# Designing a minibinder against a Bacillota HTH LytTR-type domain-containing protein

Target sequence: MRLGLVCNNNNREELLGKFKSLGVEVYRNADLYIVEEGLHDGFMPCIVFHPNHLNDLLEVVRLFSMKTATSKIVGFLNEEYHVINHEDILYFEAVDSSVWCHTGTEVYRLKDKLYQLEERLPSDRFIKVSRSFIVHIDSVTRIIPWFNRRLLLKFEQSKKEVEVSKNYVGHFKEFLGMR

Starting 72-residue minibinder: SPPPVKIYPKSLDQMEEFIFILARVLGMVLSLDEKELSIDVTFDKNPTRKSRRKNRRRTKRLLKRLKRRRRR

Predicted structure:
């Protein structure tokens, strides 16, 4: 879903900056319009806000951006941008201030930070398993008990492995209903 | 006084979709006007466990009512 912005020119730059920090893109032709009070004539469907309540607006916009985000991730590989479907993703990895998206066949560099991905991705399908990893649960085929009360995750048609760190094991098991 | 945020879906179907999205925040209180097709969003600044449960139940009832209207 594409979000549009209709606001007083005096407020536009500030709002765009705040939306950018949330990872929210704004489009001229949109499926849902964010509209300042008094300007909402003809913009449908819309979210009407008052400038005195910007923090409340940002919380609502965050929810709509997460729910209405495309099912696709854009990664960088071989000097090109690639559109990556969620179905192809095994996991995300944070290494040396960069975030990498792993599929069964390729590894892509992302511009997003790991915490931004966590906020944007469907929380019923993508789970953080350590400080450095977010895993696509539907791609996990084996969950192996590991030393020090950790878990080792295996993926279909891949030799890649991801460790669930001790502090995340309880949350991970609850997520899957493994107790 | 006017709500901090007011949402105007295109239809009852979209209203239900938007309620599902908004219900993910426990401190967010929704008030619907099905005739105007609008959702008033207010925030409980000091939510308790009891008020959060009450709000979740209220939201579930609203969604059930909207589903019944769509079947007609």
């Amino acid at each position: 879903m594409r979000l549009g912005l209709v606001c007083n020119n005096n407020n536009r730059e500030e709002l765009l900056g705040k939306f950018k920090s949330l990872g929210v893109e704004v489009y001229r032709n949109a499926d849902l319009y964010i509209v300042e009070e008094g300007l909402h004539d003809g913009f449908m469907p819309c979210i009407v806000f008052h400038p005195n309540h910007l923090n409340d607006l940002l919380e609502v916009v965050r929810l709509f951006s997460m729910k209405t985000a495309t099912s696709k991730i854009v990664g960088f590989l071989n000097e090109e941008y690639h559109v990556i479907n969620h179905e192809d993703i095994l996991y995300f990895e944070a290494v040396d201030s960069s975030v990498w998206c792993h599929t069964g066949t390729e590894v892509y560099r992302l511009k997003d930070k790991l915490y931004q991905l966590e906020e944007r991705l469907p929380s019923d399908r993508f789970i953080k398993v350590s400080r450095s990893f977010i895993v696509h649960i539907d791609s996990v085929t084996r969950i192996i008990p590991w030393f020090n009360r950790r878990l080792l995750l295996k993926f279909e048609q891949s030799k890649k492995e991801v460790e669930v760190s001790k502090n995340y094991v309880g949350h991970f098991k609850e997520f899957l209903g493994m107790r | 006084s006017p709500p901090p945020v007011k949402i105007y879906p295109k239809s009852l179907d979209q209203m239900e979709e938007f309620i599902f999205i908004l219900a993910r925040v426990l401190g967010m209180v929704l008030s619907l006007d099905e005739k105007e097709l609008s959702i008033d969003v207010t925030f409980d600044k000091n939510p308790t466990r009891k008020s959060r449960r009450k709000n979740r139940r209220r939201t579930k009832r609203l969604l059930k009512r909207l589903k019944r209207r769509r079947r007609r």

The site combined a target strand (Cys46 to Phe49), the loop before it (Met44, Pro45) and a helical face (Asp56, Glu59, Val60, Leu63, Phe64). The binder's first strand paired with the target strand through the backbones of Lys6 and Tyr8, while its Val5, Ile7, Phe18, Ile21 and Leu22 met mostly hydrophobic surface.

All structures, and all verdicts on whether binding rose, fell or held, came from computation rather than experiment. Below, residues belong to the binder unless marked as the target's.

## Trial 1

Val5 to Tyr with Phe18 to Ala made a far poorer predicted binder than the start. Val5 had rested against target Asp56 and Val60, and Phe18 against target Leu32, Pro45 and Phe64. The variant could not be placed reliably, so crowding at 5 and a cavity at 18 were only possible explanations.

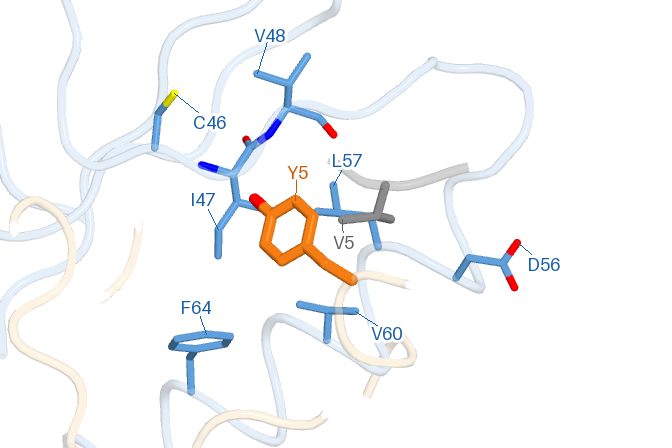
Val5 to Tyr on the earlier pose near target Asp56 and Val60, with the old side chain gray, the new orange and target residues blue. In every panel, a dashed line is a polar contact in that particular model; some don't hold up in repeat predictions, and the text doesn't count them.

## Trial 2

Ile7 to Ala, Tyr8 to Lys, Phe18 to Trp and Met28 to Arg also gave a much poorer predicted binder. No trustworthy pose emerged. Ile7 had touched target Ile47 and Phe64, and Tyr8 target Met44, Cys46 and Val48, so the paired strand may have lost hydrophobic support.

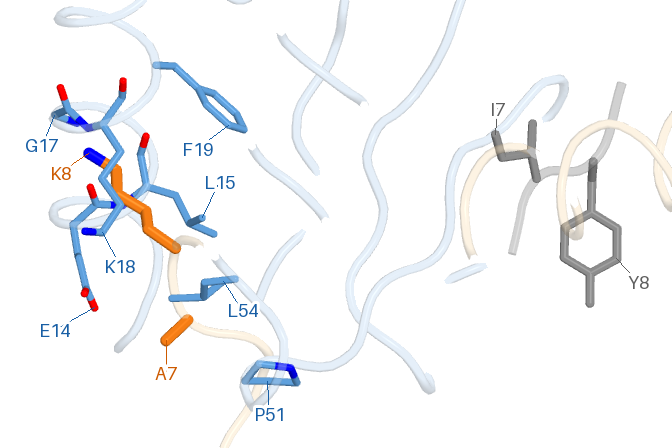
Tyr8 to Lys and Ile7 to Ala, overlaid on the earlier pose with target Leu15, Lys18 and Phe19.

## Trial 3

With Tyr8 to Asn and Ile21 to Val, the design was a far poorer predicted binder. In a shifted pose, Asn8 merely grazed target Met44 and lacked the backbone hydrogen bond to target Cys46. Val21 lost hold of target Leu63 and Phe64. Both smaller side chains probably buried too little surface.

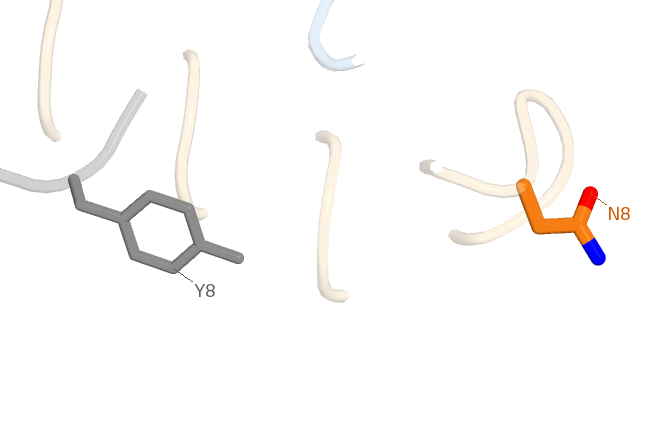
Tyr8 to Asn in the new pose, with no target residue near enough to draw.

## Trial 4

Val5 to Asn, Glu17 to Gln, Leu22 to Ile and Arg24 to Phe produced a much poorer predicted binder. Its placement was too uncertain to interpret. Glu17 and Arg24 had been peripheral, whereas Val5 and Leu22 both met target Val60, making those two the likelier suspects.

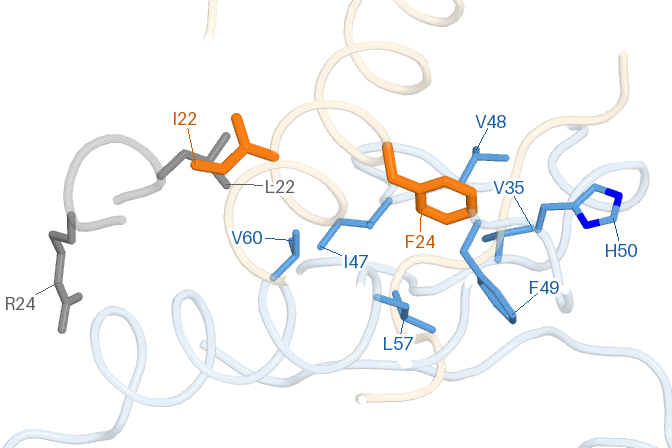
Leu22 to Ile and Arg24 to Phe, overlaid on the earlier pose near target Ile47, Phe49 and Val60.

## Trial 5

Combining Pro4 to Ala, Lys10 to His, Phe18 to Leu and Ile21 to Gln yielded a far poorer predicted binder. Ala4 kept proline's contacts, but His10 lost target Met44, Leu18 retained only target Phe64, and polar Gln21 just brushed target Leu63. Thinner hydrophobic coverage was the plausible cost.

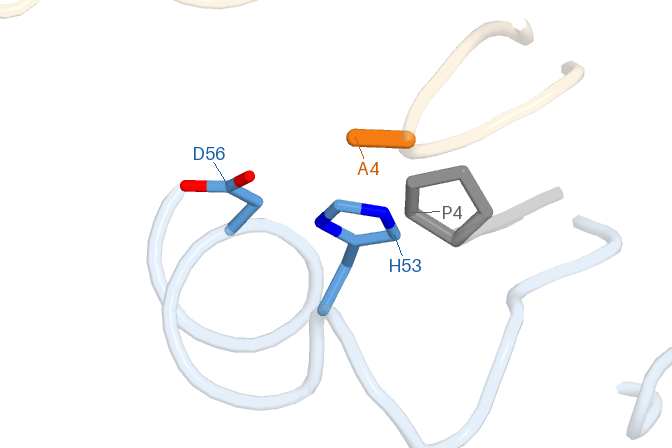
Pro4 to Ala beside target His53 and Asp56.

## Trial 6

Pro4 to Val and Val25 to Ala left an about equally good predicted binder, and the start remained the running best. Val4 still met target His53 and Asp56, and Ala25 still met target Leu63. Both loop positions apparently tolerated another small nonpolar residue.

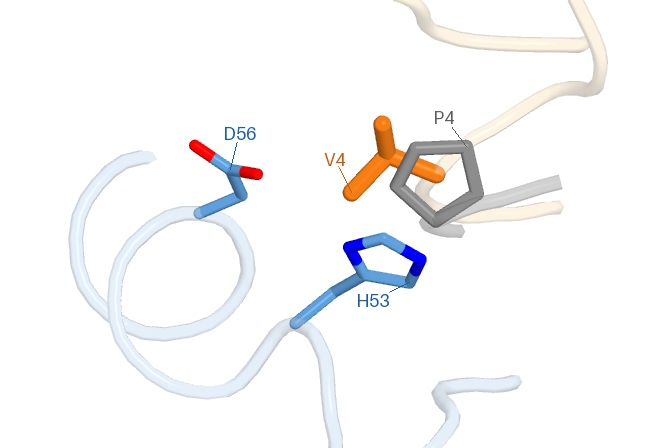
Pro4 to Val beside target His53 and Asp56.

## Trial 7

The variant carrying Val5 to Thr, Gln14 to Glu, Phe18 to Leu and Val25 to Met was a poorer predicted binder. The pose moved, leaving Thr5 with only glancing contacts and Glu14 hardly reaching target Pro45. Leu18 again held only target Phe64. Met25 added target Glu59, which seemingly did not compensate.

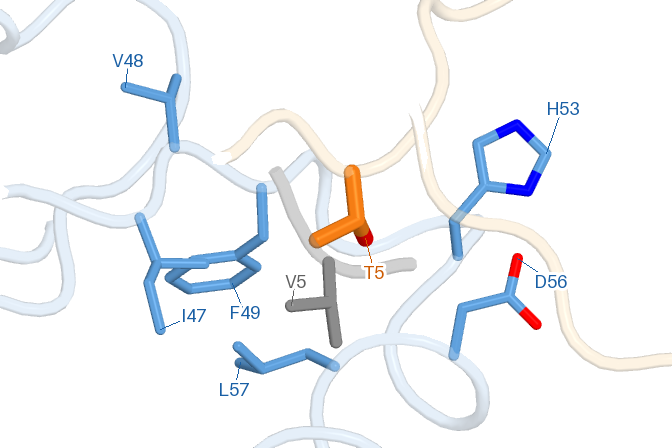
Val5 to Thr in the new pose, near target Phe49, Asp56 and Leu57.

## Trial 8

Val5 to Ile, Phe18 to Arg, Met28 to Leu and Lys67 to Tyr made a much poorer predicted binder. As the binder shifted, Ile5 traded target Val60 for target Phe49 and Leu57. Arg18 hydrogen-bonded to the target's Met66 backbone but lost target Leu32 and Pro45, suggesting that a charged chain replaced the ring badly. Leu28 and Tyr67 made no lasting contact.

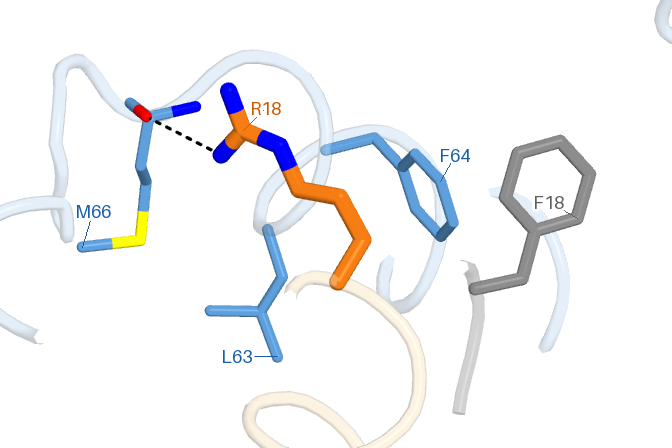
Phe18 to Arg in the new pose, with target Leu63, Phe64 and Met66.

## Trial 9

Lys6 to Arg, Arg24 to Lys, Met28 to Ile and Arg70 to Ala gave a comparable predicted binder and were not kept. Arg6 preserved the bond to target Val48, which runs between backbones and needs no particular side chain. Ile28 let go of target Leu63, a contact that looked dispensable, while Lys24 and Ala70 stayed clear.

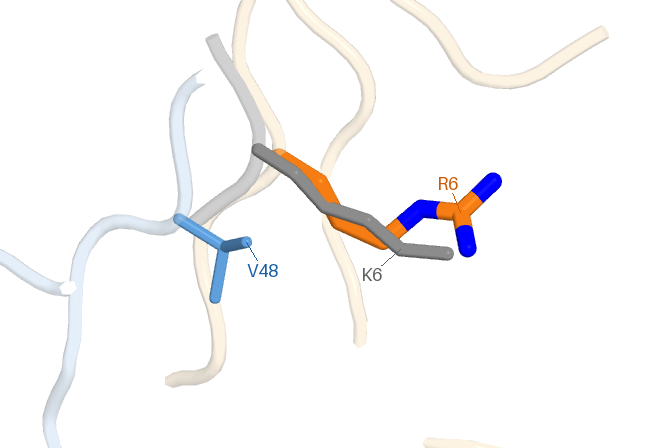
Lys6 to Arg in the new pose, opposite target Val48.

## Trial 10

Val25 to Asn with Met28 to Ile gave a better predicted binder, which became the running best. In an adjusted pose, Asn25 kept contact with target Leu63 and added a hydrogen bond to target Glu59. Ile28 only skimmed target Leu63, and Arg24 settled against target Met66. An amide suits this border between acidic and hydrophobic surface, so Asn25 was the likelier contributor, though it was not tested alone.

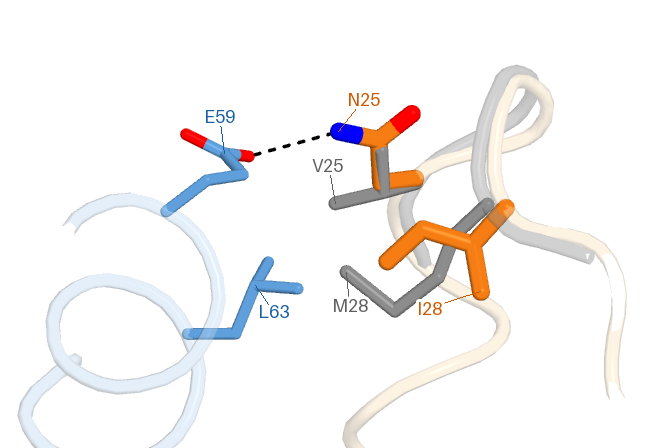
Val25 to Asn and Met28 to Ile in the new pose, with target Glu59 and Leu63.

## Trial 11

After Arg49 to Lys and Arg56 to Leu, the design was neither a better nor a poorer predicted binder than the running best, which stood. These positions in the second helix had no stable target contact before or after, consistent with their small influence.

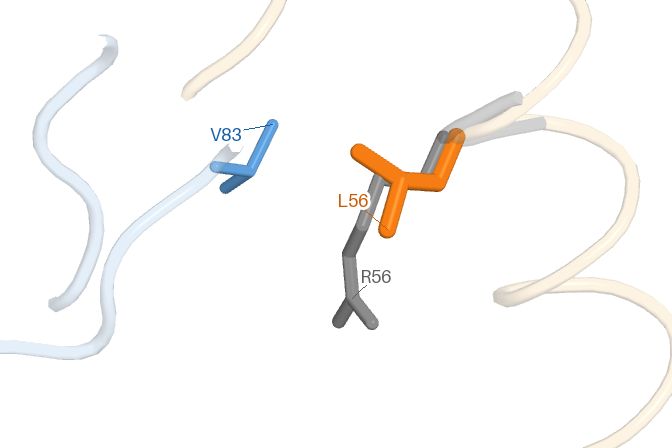
Arg56 to Leu in the new pose, with target Val83.

## Trial 12

Glu16 to Asp, Phe18 to Gln, Arg24 to Pro and Arg49 to His resulted in a far poorer predicted binder. The pose changed, and Asp16 formed a salt bridge with target Lys67. However, Gln18 left its hydrophobic patch, Pro24 lost target Met66 and Thr68, and Ile21 came away from target Leu63 and Phe64. Proline may also have disturbed the first helix.

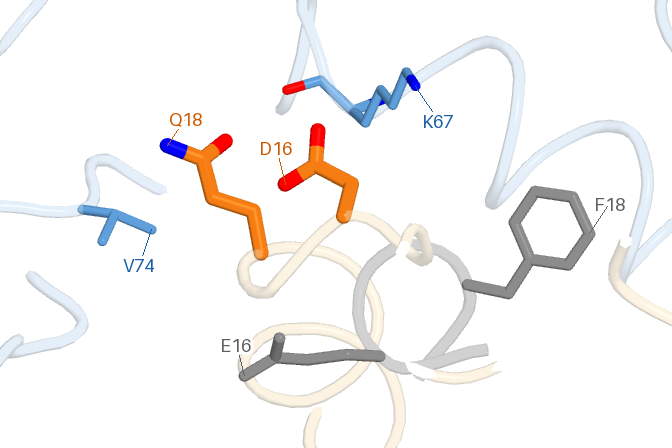
Phe18 to Gln and Glu16 to Asp in the new pose, with target Lys67 and Val74.

## Trial 13

A much poorer predicted binder came from Pro2 to Glu, Lys6 to Ile, Ile21 to Phe and Arg24 to Lys. Glu2 brought its negative charge close to target Asp56. Phe21 kept isoleucine's partners and added target Lys67, but the binder moved and Phe18 lost target Pro45. Ile6 retained its backbone bond, so repulsion or added bulk seemed likelier causes.

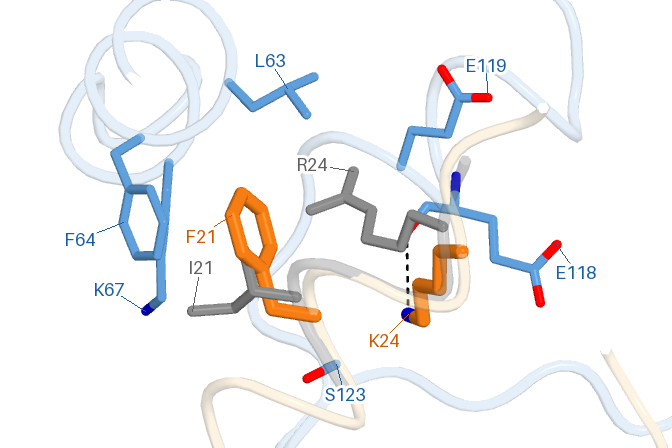
Arg24 to Lys and Ile21 to Phe in the new pose, with target Leu63, Phe64, Lys67 and Glu119.

## Trial 14

Lys6 to Met, Glu17 to Gln, Asn25 to Ile and Phe43 to Tyr made a far poorer predicted binder. Ile25 touched target Glu59, Val60 and Leu63 but could not supply asparagine's hydrogen bond. Tyr43, on the third strand, bonded to the target's Asp56 backbone while losing target Glu59 and Val60. Either exchange could have hurt.

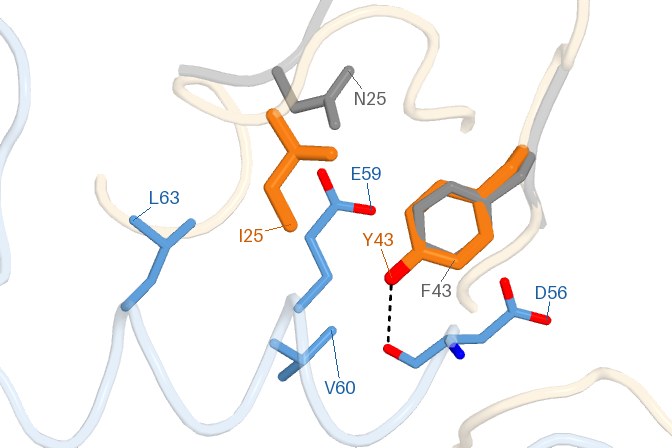
Phe43 to Tyr and Asn25 to Ile in the new pose, with target Asp56, Glu59, Val60 and Leu63.

## Trial 15

Asn25 to Phe with Arg56 to Tyr was a poorer predicted binder. In a shifted pose, Phe25 lay against target Glu59 and Leu63 without the hydrogen bond. Position 56 remained outside the interface, so this supported a role for the Asn25 amide.

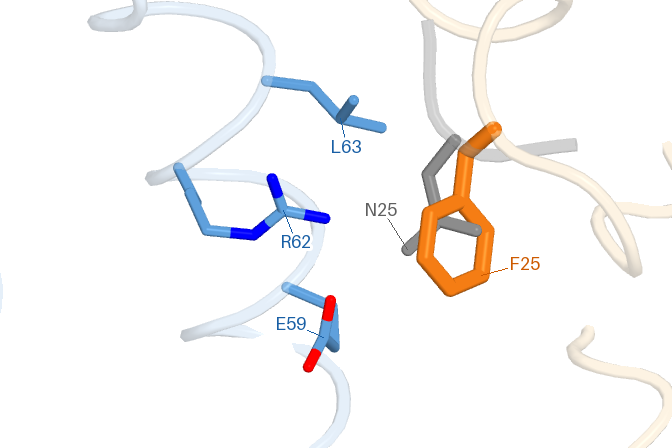
Asn25 to Phe beside target Glu59, Arg62 and Leu63.

## Trial 16

Arg24 to Lys, Leu26 to Pro, Gly27 to Asn and Thr59 to Ala produced a better predicted binder, and all were carried into the running best. The contacts did not explain why: Lys24 gave up target Met66 and Thr68 and only grazed target Leu63, while the others had no persistent contact. The pose shifted, perhaps because the loop after Asn25 was reshaped.

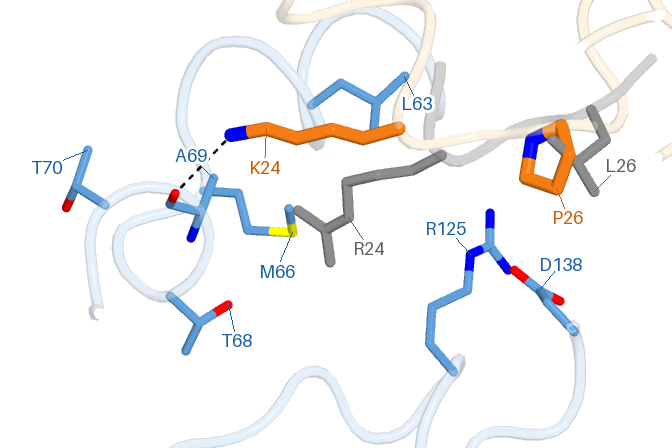
Arg24 to Lys and Leu26 to Pro, with target Leu63, Met66 and Thr68.

## Trial 17

Val5 to Leu, Lys6 to Ile, Pro9 to Phe and Pro26 to Arg gave a much poorer predicted binder. Like isoleucine earlier, Leu5 swapped target Val60 for target Phe49 and Leu57. Pro4 lost target His53 and Asp56, and Ile7 lost target Phe64. The other mutated positions kept their contact patterns, suggesting that extra bulk at 5 displaced the strand.

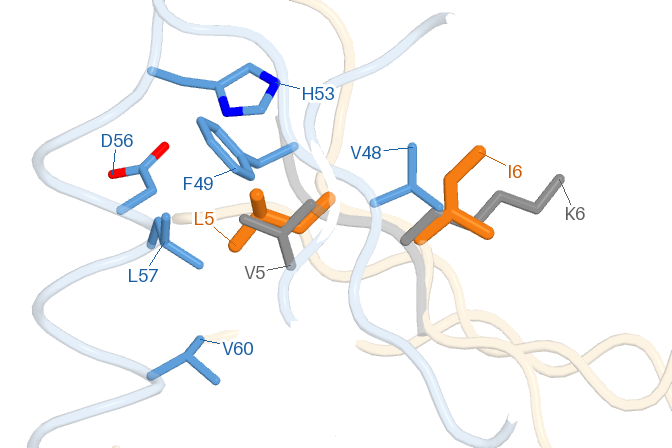
Val5 to Leu and Lys6 to Ile in the new pose, with target Val48, Phe49, Asp56 and Leu57.

## What this target wants from a binder

The overall best came from trial 16, a far better predicted binder than the start, with a confidently modelled interface. It carried Lys24, Asn25, Pro26, Asn27, Ile28 and Ala59.

Final sequence: SPPPVKIYPKSLDQMEEFIFILAKNPNIVLSLDEKELSIDVTFDKNPTRKSRRKNRRRAKRLLKRLKRRRRR

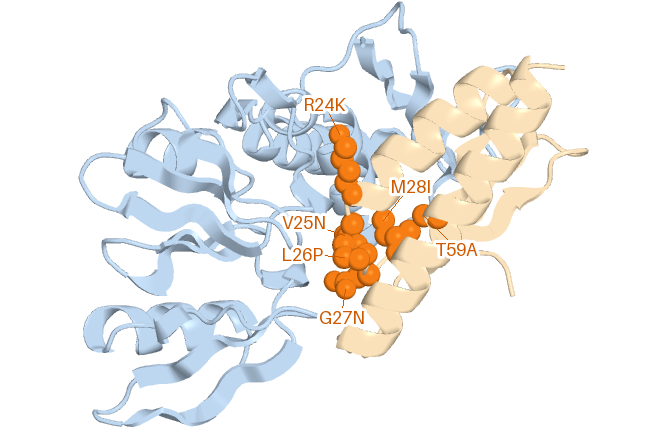
The final complex, with the target pale blue, the binder pale orange and side chains changed from the start as orange spheres.

The predictions favored backbone pairing from positions 6 and 8 to target Val48 and Cys46, supported by compact Val5, aliphatic Ile7 and aromatic Tyr8. They favored Phe18 spanning target Leu32, Pro45 and Phe64, with aliphatic Ile21 and Leu22 covering target Leu63, Phe64 and Val60, and Phe43 beside the target helix. At the edge, they preferred a small hydrogen-bond donor, Asn25, facing target Glu59. Position 4 and the tested sites in the second helix looked more forgiving.

Since mutations always came in groups, the cautions are inferences. The predictions argued against larger or polar residues at 5, replacing the rings at 8 or 18, resizing Ile21, bulky hydrophobes at 25, and acidic side chains near target Asp56.